Tuning a nanobody against the phosphocarrier protein HPr

The target is HPr from Bacillaceae: MESTEHFSIAQNFSSKKVFQLVSVANQFESNILIELNEKKLNAKSLLSVGMLHGLNGRICVHAEGTDSKTALHELKRICLD

The starting binder is a 123-residue nanobody: EVQLVESGGGLVQPGGSLRLSCAASGFTFTGYDTIGWVRRAPGKGEELVAYIDLGSGETWYADSVKGRFTISADISKNTAYLQMNSLRVEDTAVYYCARRSDGGGGGGGEGYWGQGTLVTVSS

Modelled complex:
Amino acid sequence: MESTEHFSIAQNFSSKKVFQLVSVANQFESNILIELNEKKLNAKSLLSVGMLHGLNGRICVHAEGTDSKTALHELKRICLD
Amino acid sequence: EVQLVESGGGLVQPGGSLRLSCAASGFTFTGYDTIGWVRRAPGKGEELVAYIDLGSGETWYADSVKGRFTISADISKNTAYLQMNSLRVEDTAVYYCARRSDGGGGGGGEGYWGQGTLVTVSS
């Protein structure tokens, strides 16, 4: 079962949280994008996520794939932590 | 000048060991930093290998390296390390050190990568 899911949340990233999000995103088969300020970043790439200035503010996380719901659940938990 | 300098790469046989170093230049590591190692192999995407939170000492490892690699840091020497044991051909990559800081007076992004150090695991 493949699905496209998303959530939106206000976020102020700590340095560790950026690494955590990338590490958790890499556990899933789904394609995962973090959207901030109309830019879409590959959540599995620290180079992509970490090289953009600040992941602070409201983000939208998109996932497409068979494990997309589980992936977003875990990523949202990290964002809320 | 602010930069990260990786070193310690080289050619090694499968089963061998290497220790990578990541030295900060022009700034100092603090307990507000998280340091990670990322690798890029030819024809493959980027892989986050390990990171360490310098404040708490908490570490994380990718499943592909867990039990074989150890990340550490010595703040007094302004250097982070990746000890790589039981190396496999699949570990062949350019390894980059990455840093992100919560401290330092609200500064913009630091350089995220050093120049990289090549690790080749081959018979």
């Amino acid at each position: 079962m493949e699905s496209t899911e998303h959530f939106s949340i206000a976020q102020n990233f700590s340095s560790k949280k950026v690494f955590q999000l990338v590490s958790v995103a890499n556990q899933f088969e789904s394609n995962i994008l973090i959207e901030l300020n109309e830019k879409k970043l590959n959540a599995k790439s620290l180079l992509s996520v970490g090289m953009l200035h600040g992941l602070n503010g409201r983000i939208c996380v998109h996932a497409e794939g068979t494990d997309s719901k589980t992936a977003l659940h875990e990523l949202k938990r990290i964002c809320l932590d | 000048e602010v930069q990260l300098v990786e070193s310690g790469g080289g050619l090694v046989q499968p089963g061998g060991s290497l220790r990578l170093s990541c030295a900060a230049s022009g700034f100092t590591f603090t307990g507000y930093d998280t340091i990670g190692w990322v690798r890029r192999a030819p024809g493959k995407g980027e892989e986050l290998v390990a990171y360490i939170d310098l404040g708490s000492g908490e570490t994380w490892y990718a499943d592909s390296v867990k039990g074989r690699f150890t990340i550490s840091a010595d703040i007094s020497k302004n250097t982070a390390y990746l000890q790589m044991n039981s190396l496999r051909v699949e570990d062949t990559a350019v390894y980059y050190c990455a840093r992100r800081s919560d401290g330092g007076g609200g500064g913009g992004g630091e350089g995220y990568w050093g120049q990289g150090t090549l690790v080749t695991v081959s018979s």

The site is mostly helical. One stretch of HPr presents S14, S15, K16, F19, V22 and S23, and another presents S45, L46, L47, G50, M51 and H53. The nanobody meets them with its three CDR loops and several framework residues. Numbering is sequential along each chain, not an antibody scheme.

Every structure and outcome here is computed rather than measured. Each round mutates the best design so far, called the reference, and is compared with it.

Is G111F, in the binder's CDR3, predicted to be beneficial, detrimental or neutral? Beneficial, by a wide margin. The glycine has no steady contact with HPr, whereas the phenylalanine rests against target L46, L47, G50 and M51. Covering this nonpolar patch with a broad ring probably explains the gain. G111F joins the reference.

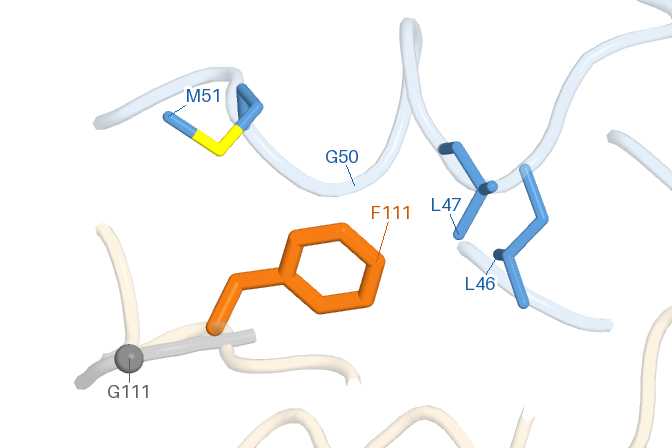
G111F beside target L46, L47, G50 and M51, with the old side chain in gray, the new one in orange and target residues in blue. Dashes in these pictures mark polar contacts in a single prediction; the text goes by what most predictions agree on, which may be fewer bonds.

If you tried D53R in CDR2, what would you anticipate for binding? A steep predicted decline. The aspartate lies against target K16, and with arginine the binder has no reliable pose. A longer, positive side chain next to a lysine plausibly brings repulsion or crowding. The reference keeps D53.

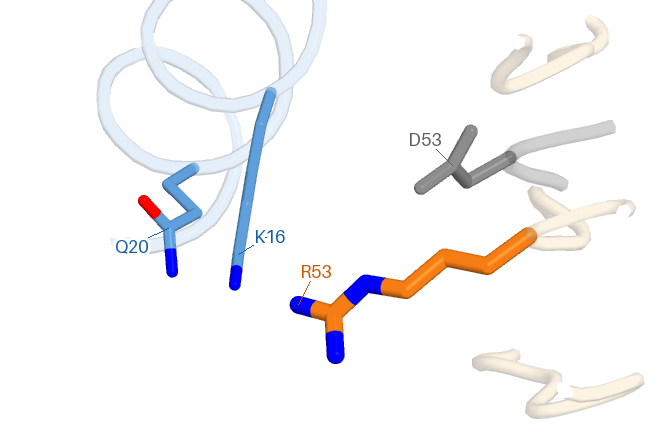
D53R with target K16 and Q20.

Up, down or flat: predicted binding after S101H/D102H? Far down. In CDR3, S101 only grazes target S15, but D102 sits against target S14 and S15, hydrogen bonding to both the backbone and side chain of the latter. The double mutant cannot be placed with confidence. The histidines may be too bulky here, though neither can be blamed individually. Both are dropped.

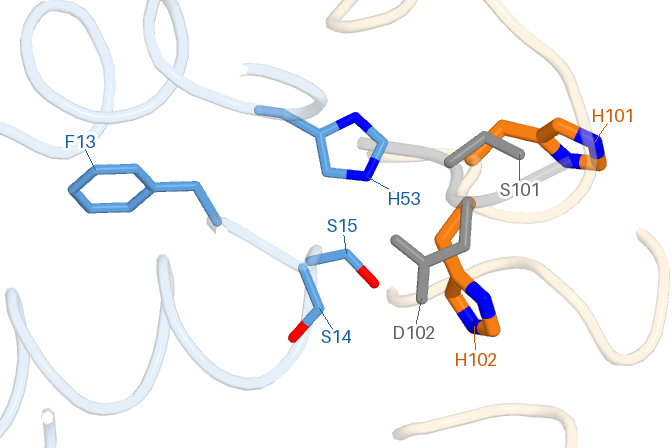
S101H/D102H with target F13, S14, S15 and H53.

Does F111L make the nanobody a weaker binder? Yes, it is predicted to be weaker. Leucine still meets target L46, L47 and G50, and trades M51 for F19. The contact stays nonpolar, so the loss suggests that a flat ring fills this space better than a smaller, branched side chain. F111 stays.

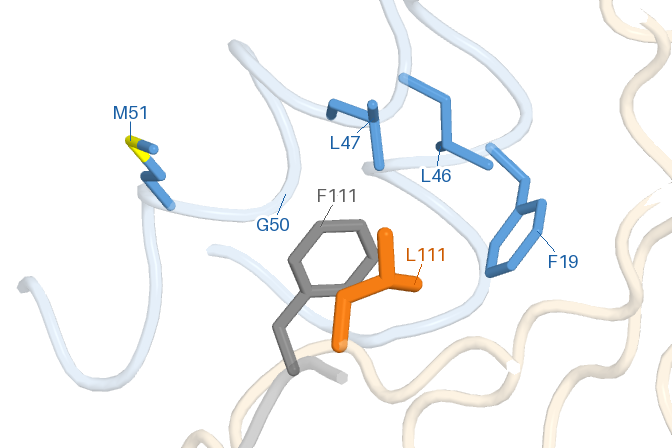
F111L with target F19, L46, L47, G50 and M51.

Does G104Y/F111I give HPr a stronger partner than the reference? No, the prediction is a weaker one. Binder position 104, in CDR3, makes no steady contact before or after. Isoleucine at 111 keeps target L46 and G50 but loses L47 and M51.

Elsewhere, binder Y32 and T34 gain hydrogen bonds to target S15, while binder E46 loses its packing against target L47. Poorer coverage of the nonpolar patch would fit the leucine result, although G104Y may also contribute. Neither mutation is kept.

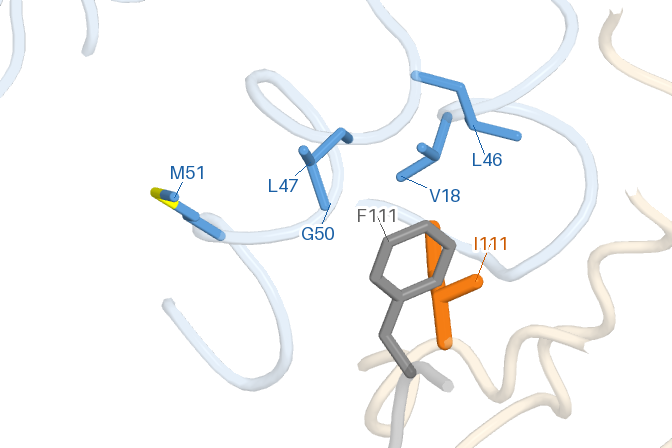
F111I with target V18, L46, L47, G50 and M51.

Suppose Y51L/D102W goes in: what happens to binding? It is predicted to fall sharply. In the reference, Y51 of CDR2 leans on target F19 and Q20, and binder D102 hydrogen bonds to target S15. The mutant has no dependable pose. Losing the aromatic ring or replacing the small acid with a bulky tryptophan could each be responsible, and the reference is unchanged.

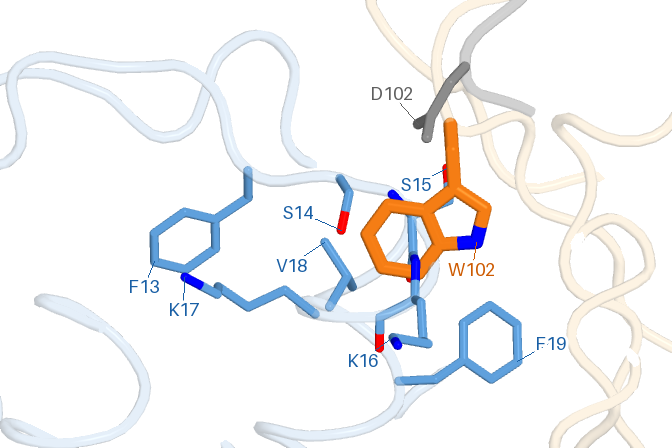
D102W laid onto the earlier design's pose, with target F13, S14, S15, K16, K17, V18 and F19.

Which label suits D102T: beneficial, detrimental or neutral? Strongly detrimental, as computed. Threonine still touches target S14 and bonds to the S15 backbone, but loses the packing against S15 and the bond to its side chain. New hydrogen bonds to that serine from binder Y32 and T34 do not make up the difference. Aspartate's branched carboxylate seems better suited than a lone hydroxyl to holding both parts of the serine, and D102 remains.

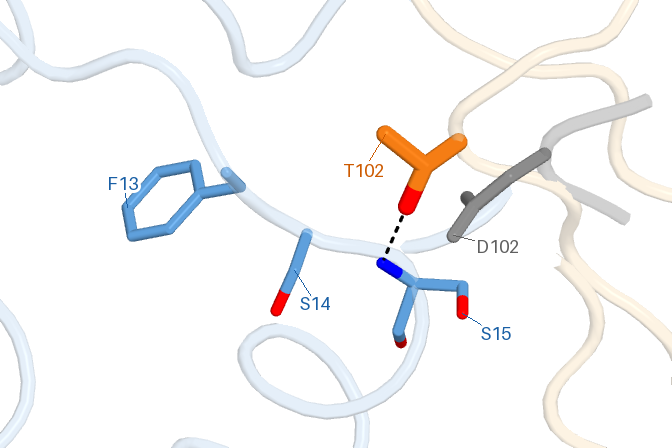
D102T with target F13, S14 and S15.

What would you expect from F111Q? A large decline in modelled binding. Glutamine touches target L46 and hydrogen bonds to its backbone, but gives up L47, G50 and M51. Binder R100 also loses its bond to the backbone of target L52. A polar amide is apparently a poor exchange for a ring on this greasy surface, so the mutation is discarded.

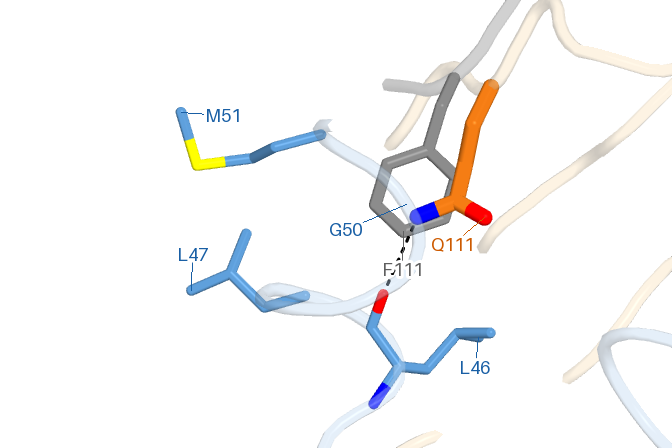
F111Q with target L46, L47, G50 and M51.

Does predicted binding go up, go down or stay flat after T34F in CDR1? Up. Both side chains contact target S15, K16 and F19. Threonine's hydrogen bond to the K16 backbone disappears, as do binder D53's contact and binder E58's salt bridge with that lysine.

The contacts alone do not explain the gain. Perhaps the larger ring buries more of target F19 and the hydrocarbon stem of K16, outweighing the lost polar interactions. T34F is carried forward alongside G111F.

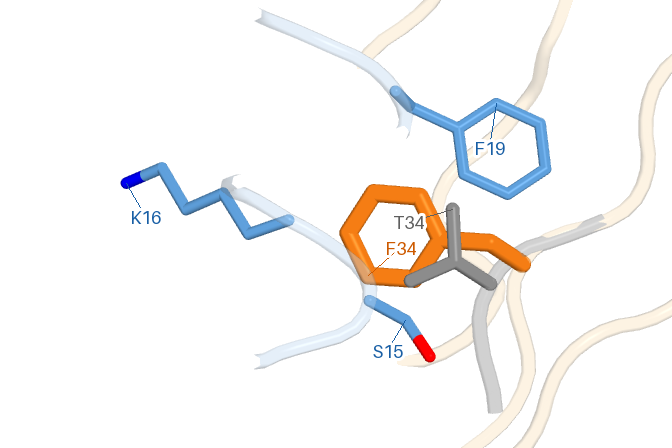
T34F with target S15, K16 and F19.

Might Y51M weaken the binder? Yes, weaker binding is predicted. Methionine contacts target F19 just as the tyrosine does, but binder framework residue L48 loses touch with target S23. A rigid aromatic ring may support this part of the interface better than a flexible chain. The reference retains Y51.

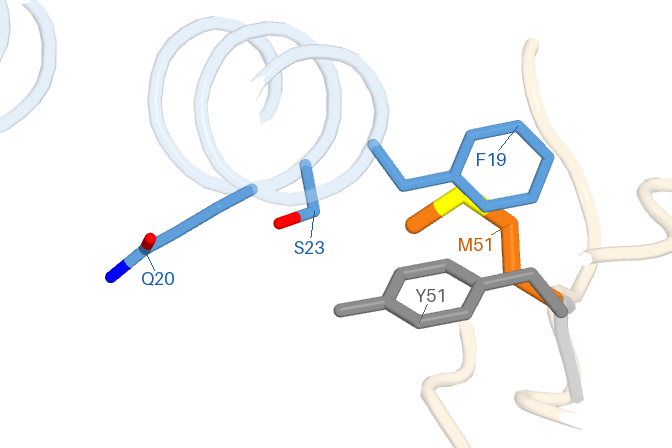
Y51M with target F19, Q20 and S23.

Would R100A/E110G, both in CDR3, give HPr a stronger partner? Yes, a stronger one is predicted. The arginine contacts target S15, V18 and G50, with hydrogen bonds to S15 and the backbones of G50 and L52, while alanine simply rests against S15. The glutamate hydrogen bonds to target H53, which glycine hardly reaches.

Meanwhile, the backbone of binder S101 gains hydrogen bonds to target S15 and H53, and binder Y51 reaches target S23, though binder F111 loses target M51. Trimming the long side chains may let the loop settle more favorably. The credit belongs to the pair, and both enter the reference.

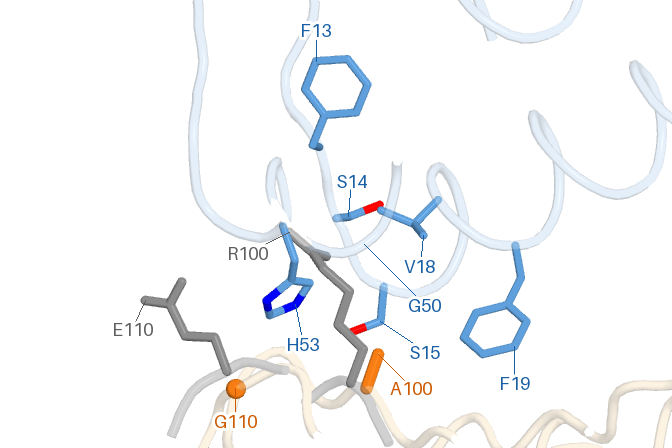
R100A/E110G with target F13, S14, S15, V18, F19, G50 and H53.

What happens to binding if F34Y is introduced? It is expected to stay about the same. Tyrosine meets the same target residues, S15, K16 and F19, and its hydroxyl adds no hydrogen bond to HPr. The shared ring appears to be what matters. The reference keeps F34.

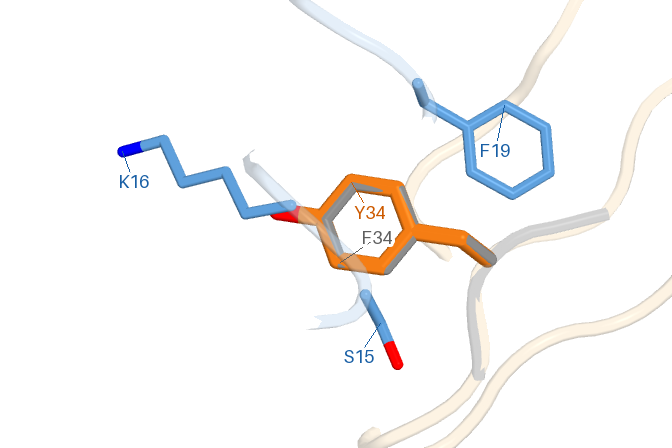
F34Y with target S15, K16 and F19.

Would you call F34I/G110R beneficial, detrimental or neutral? Detrimental, with a large predicted loss. Isoleucine preserves the contacts with target S15, K16 and F19, while arginine at 110 has no steady partner where glycine brushed target H53. Binder G109 gains a backbone bond to that histidine, but binder Y51 leaves target S23, and the backbone of binder D102 loses its bond to target S15. The missing ring, a disturbed CDR3 or both could be the cause. Neither mutation goes forward.

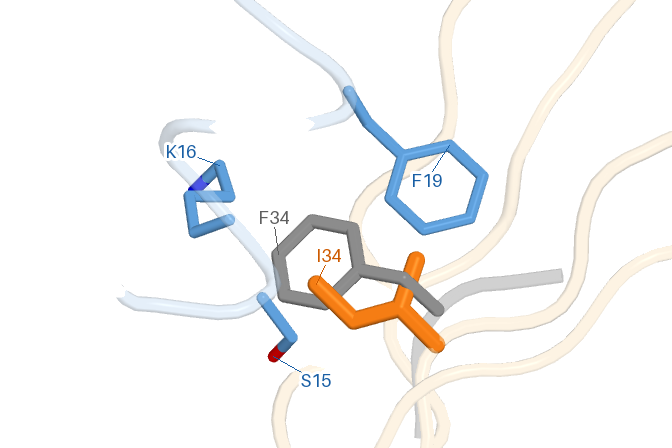
F34I with target S15, K16 and F19.

If you tried F111Q on the current reference, what would you anticipate? Again, a steep predicted decline. Phenylalanine now lies against target L46, L47, G50 and H53, whereas glutamine only skims V18, L46 and G50. Binder V38 also loses target L47, and binder A100 loses target S15. The preference for a large nonpolar side chain seems to survive the changes around it, and F111 stays.

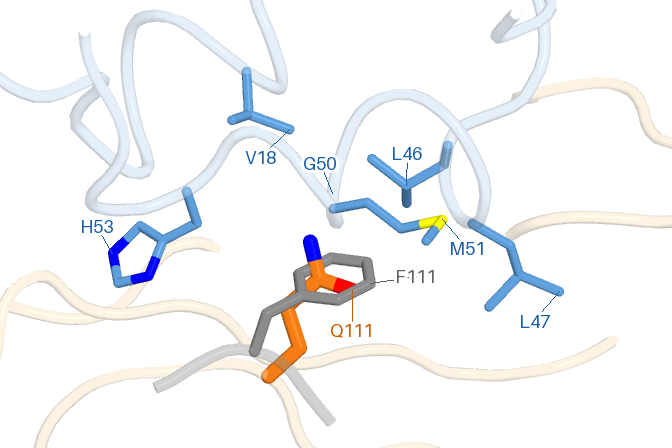
F111Q with target V18, L46, L47, G50, M51 and H53.

Up, down or flat: modelled binding after F34L/Y51V? Down, and by a lot. Binder F34 covers target S15, K16 and F19, and binder Y51 covers target F19 and S23. With both rings replaced by smaller aliphatic groups, no trustworthy pose emerges. Stripping both aromatic neighbors from F19 is a plausible cause, though their shares cannot be separated. The reference stands.

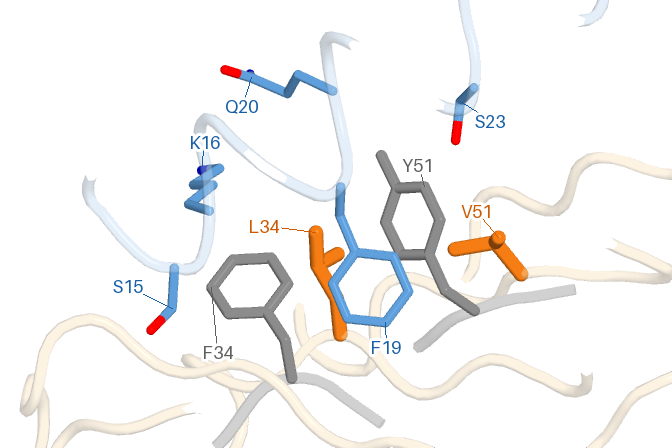
F34L/Y51V with target S15, K16, F19, Q20 and S23.

Is the nanobody a weaker binder with G110N? Yes, according to the prediction. Asparagine, like glycine, makes only glancing contact with target H53, and neighboring binder F111 loses its hold on that histidine. Glycine's flexibility may help the loop position the ring, which would also fit the paired rounds involving glutamate and arginine at 110. G110 is kept.

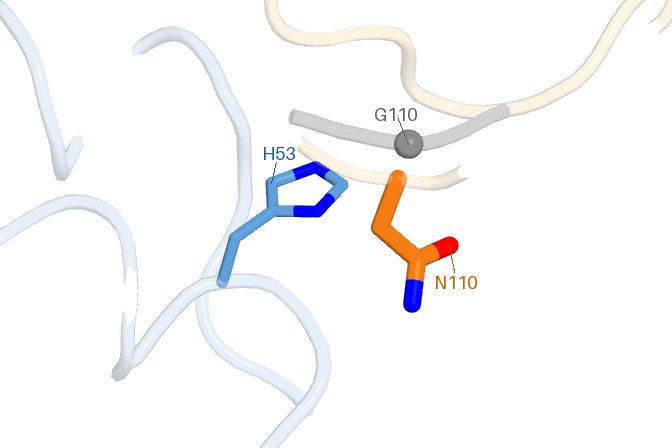
G110N with target H53.

The best design overall carries T34F/R100A/E110G/G111F. Its interface is modelled with confidence, and it is predicted to bind far better than the starting nanobody.

Its sequence is: EVQLVESGGGLVQPGGSLRLSCAASGFTFTGYDFIGWVRRAPGKGEELVAYIDLGSGETWYADSVKGRFTISADISKNTAYLQMNSLRVEDTAVYYCARASDGGGGGGGGFYWGQGTLVTVSS

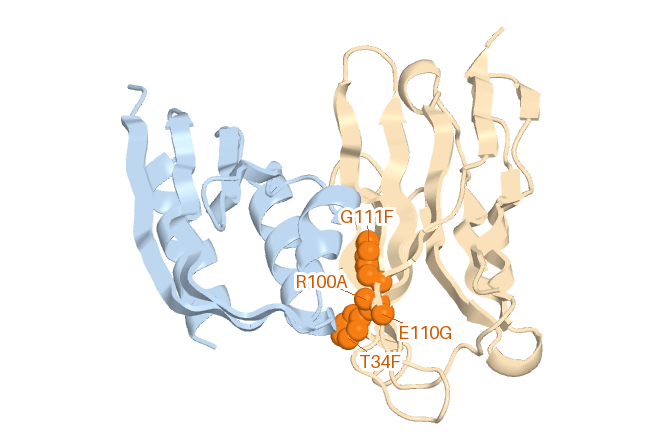
The whole final complex, with HPr in pale blue, the binder in pale orange and the side chains that differ from the start as orange spheres.

So what does HPr want from a binder? The predictions favor aromatic rings on its nonpolar surfaces. At binder position 111, phenylalanine covers target L46, L47 and G50, with leucine a poorer choice and glycine or glutamine far poorer. Around target F19, they favor phenylalanine or tyrosine at binder position 34, and tyrosine over methionine at 51.

In CDR3, the predictions favor aspartate at 102 to hydrogen bond with target S15, together with the small pair of alanine at 100 and glycine at 110. The binder's framework completes the interface: E46 hydrogen bonds to target S45 and the nearby backbone, while binder V38, L48 and W113 add packing, as does W60 of CDR2. These positions are never mutated, so their preferences remain untested.

The predictions argue against arginine at binder position 53 beside target K16, against replacing binder D102, and against trading the interface rings for smaller or more flexible side chains. They also caution against judging a mutation by hydrogen bonds alone, since a design can gain one and fare worse, or give one up and fare better.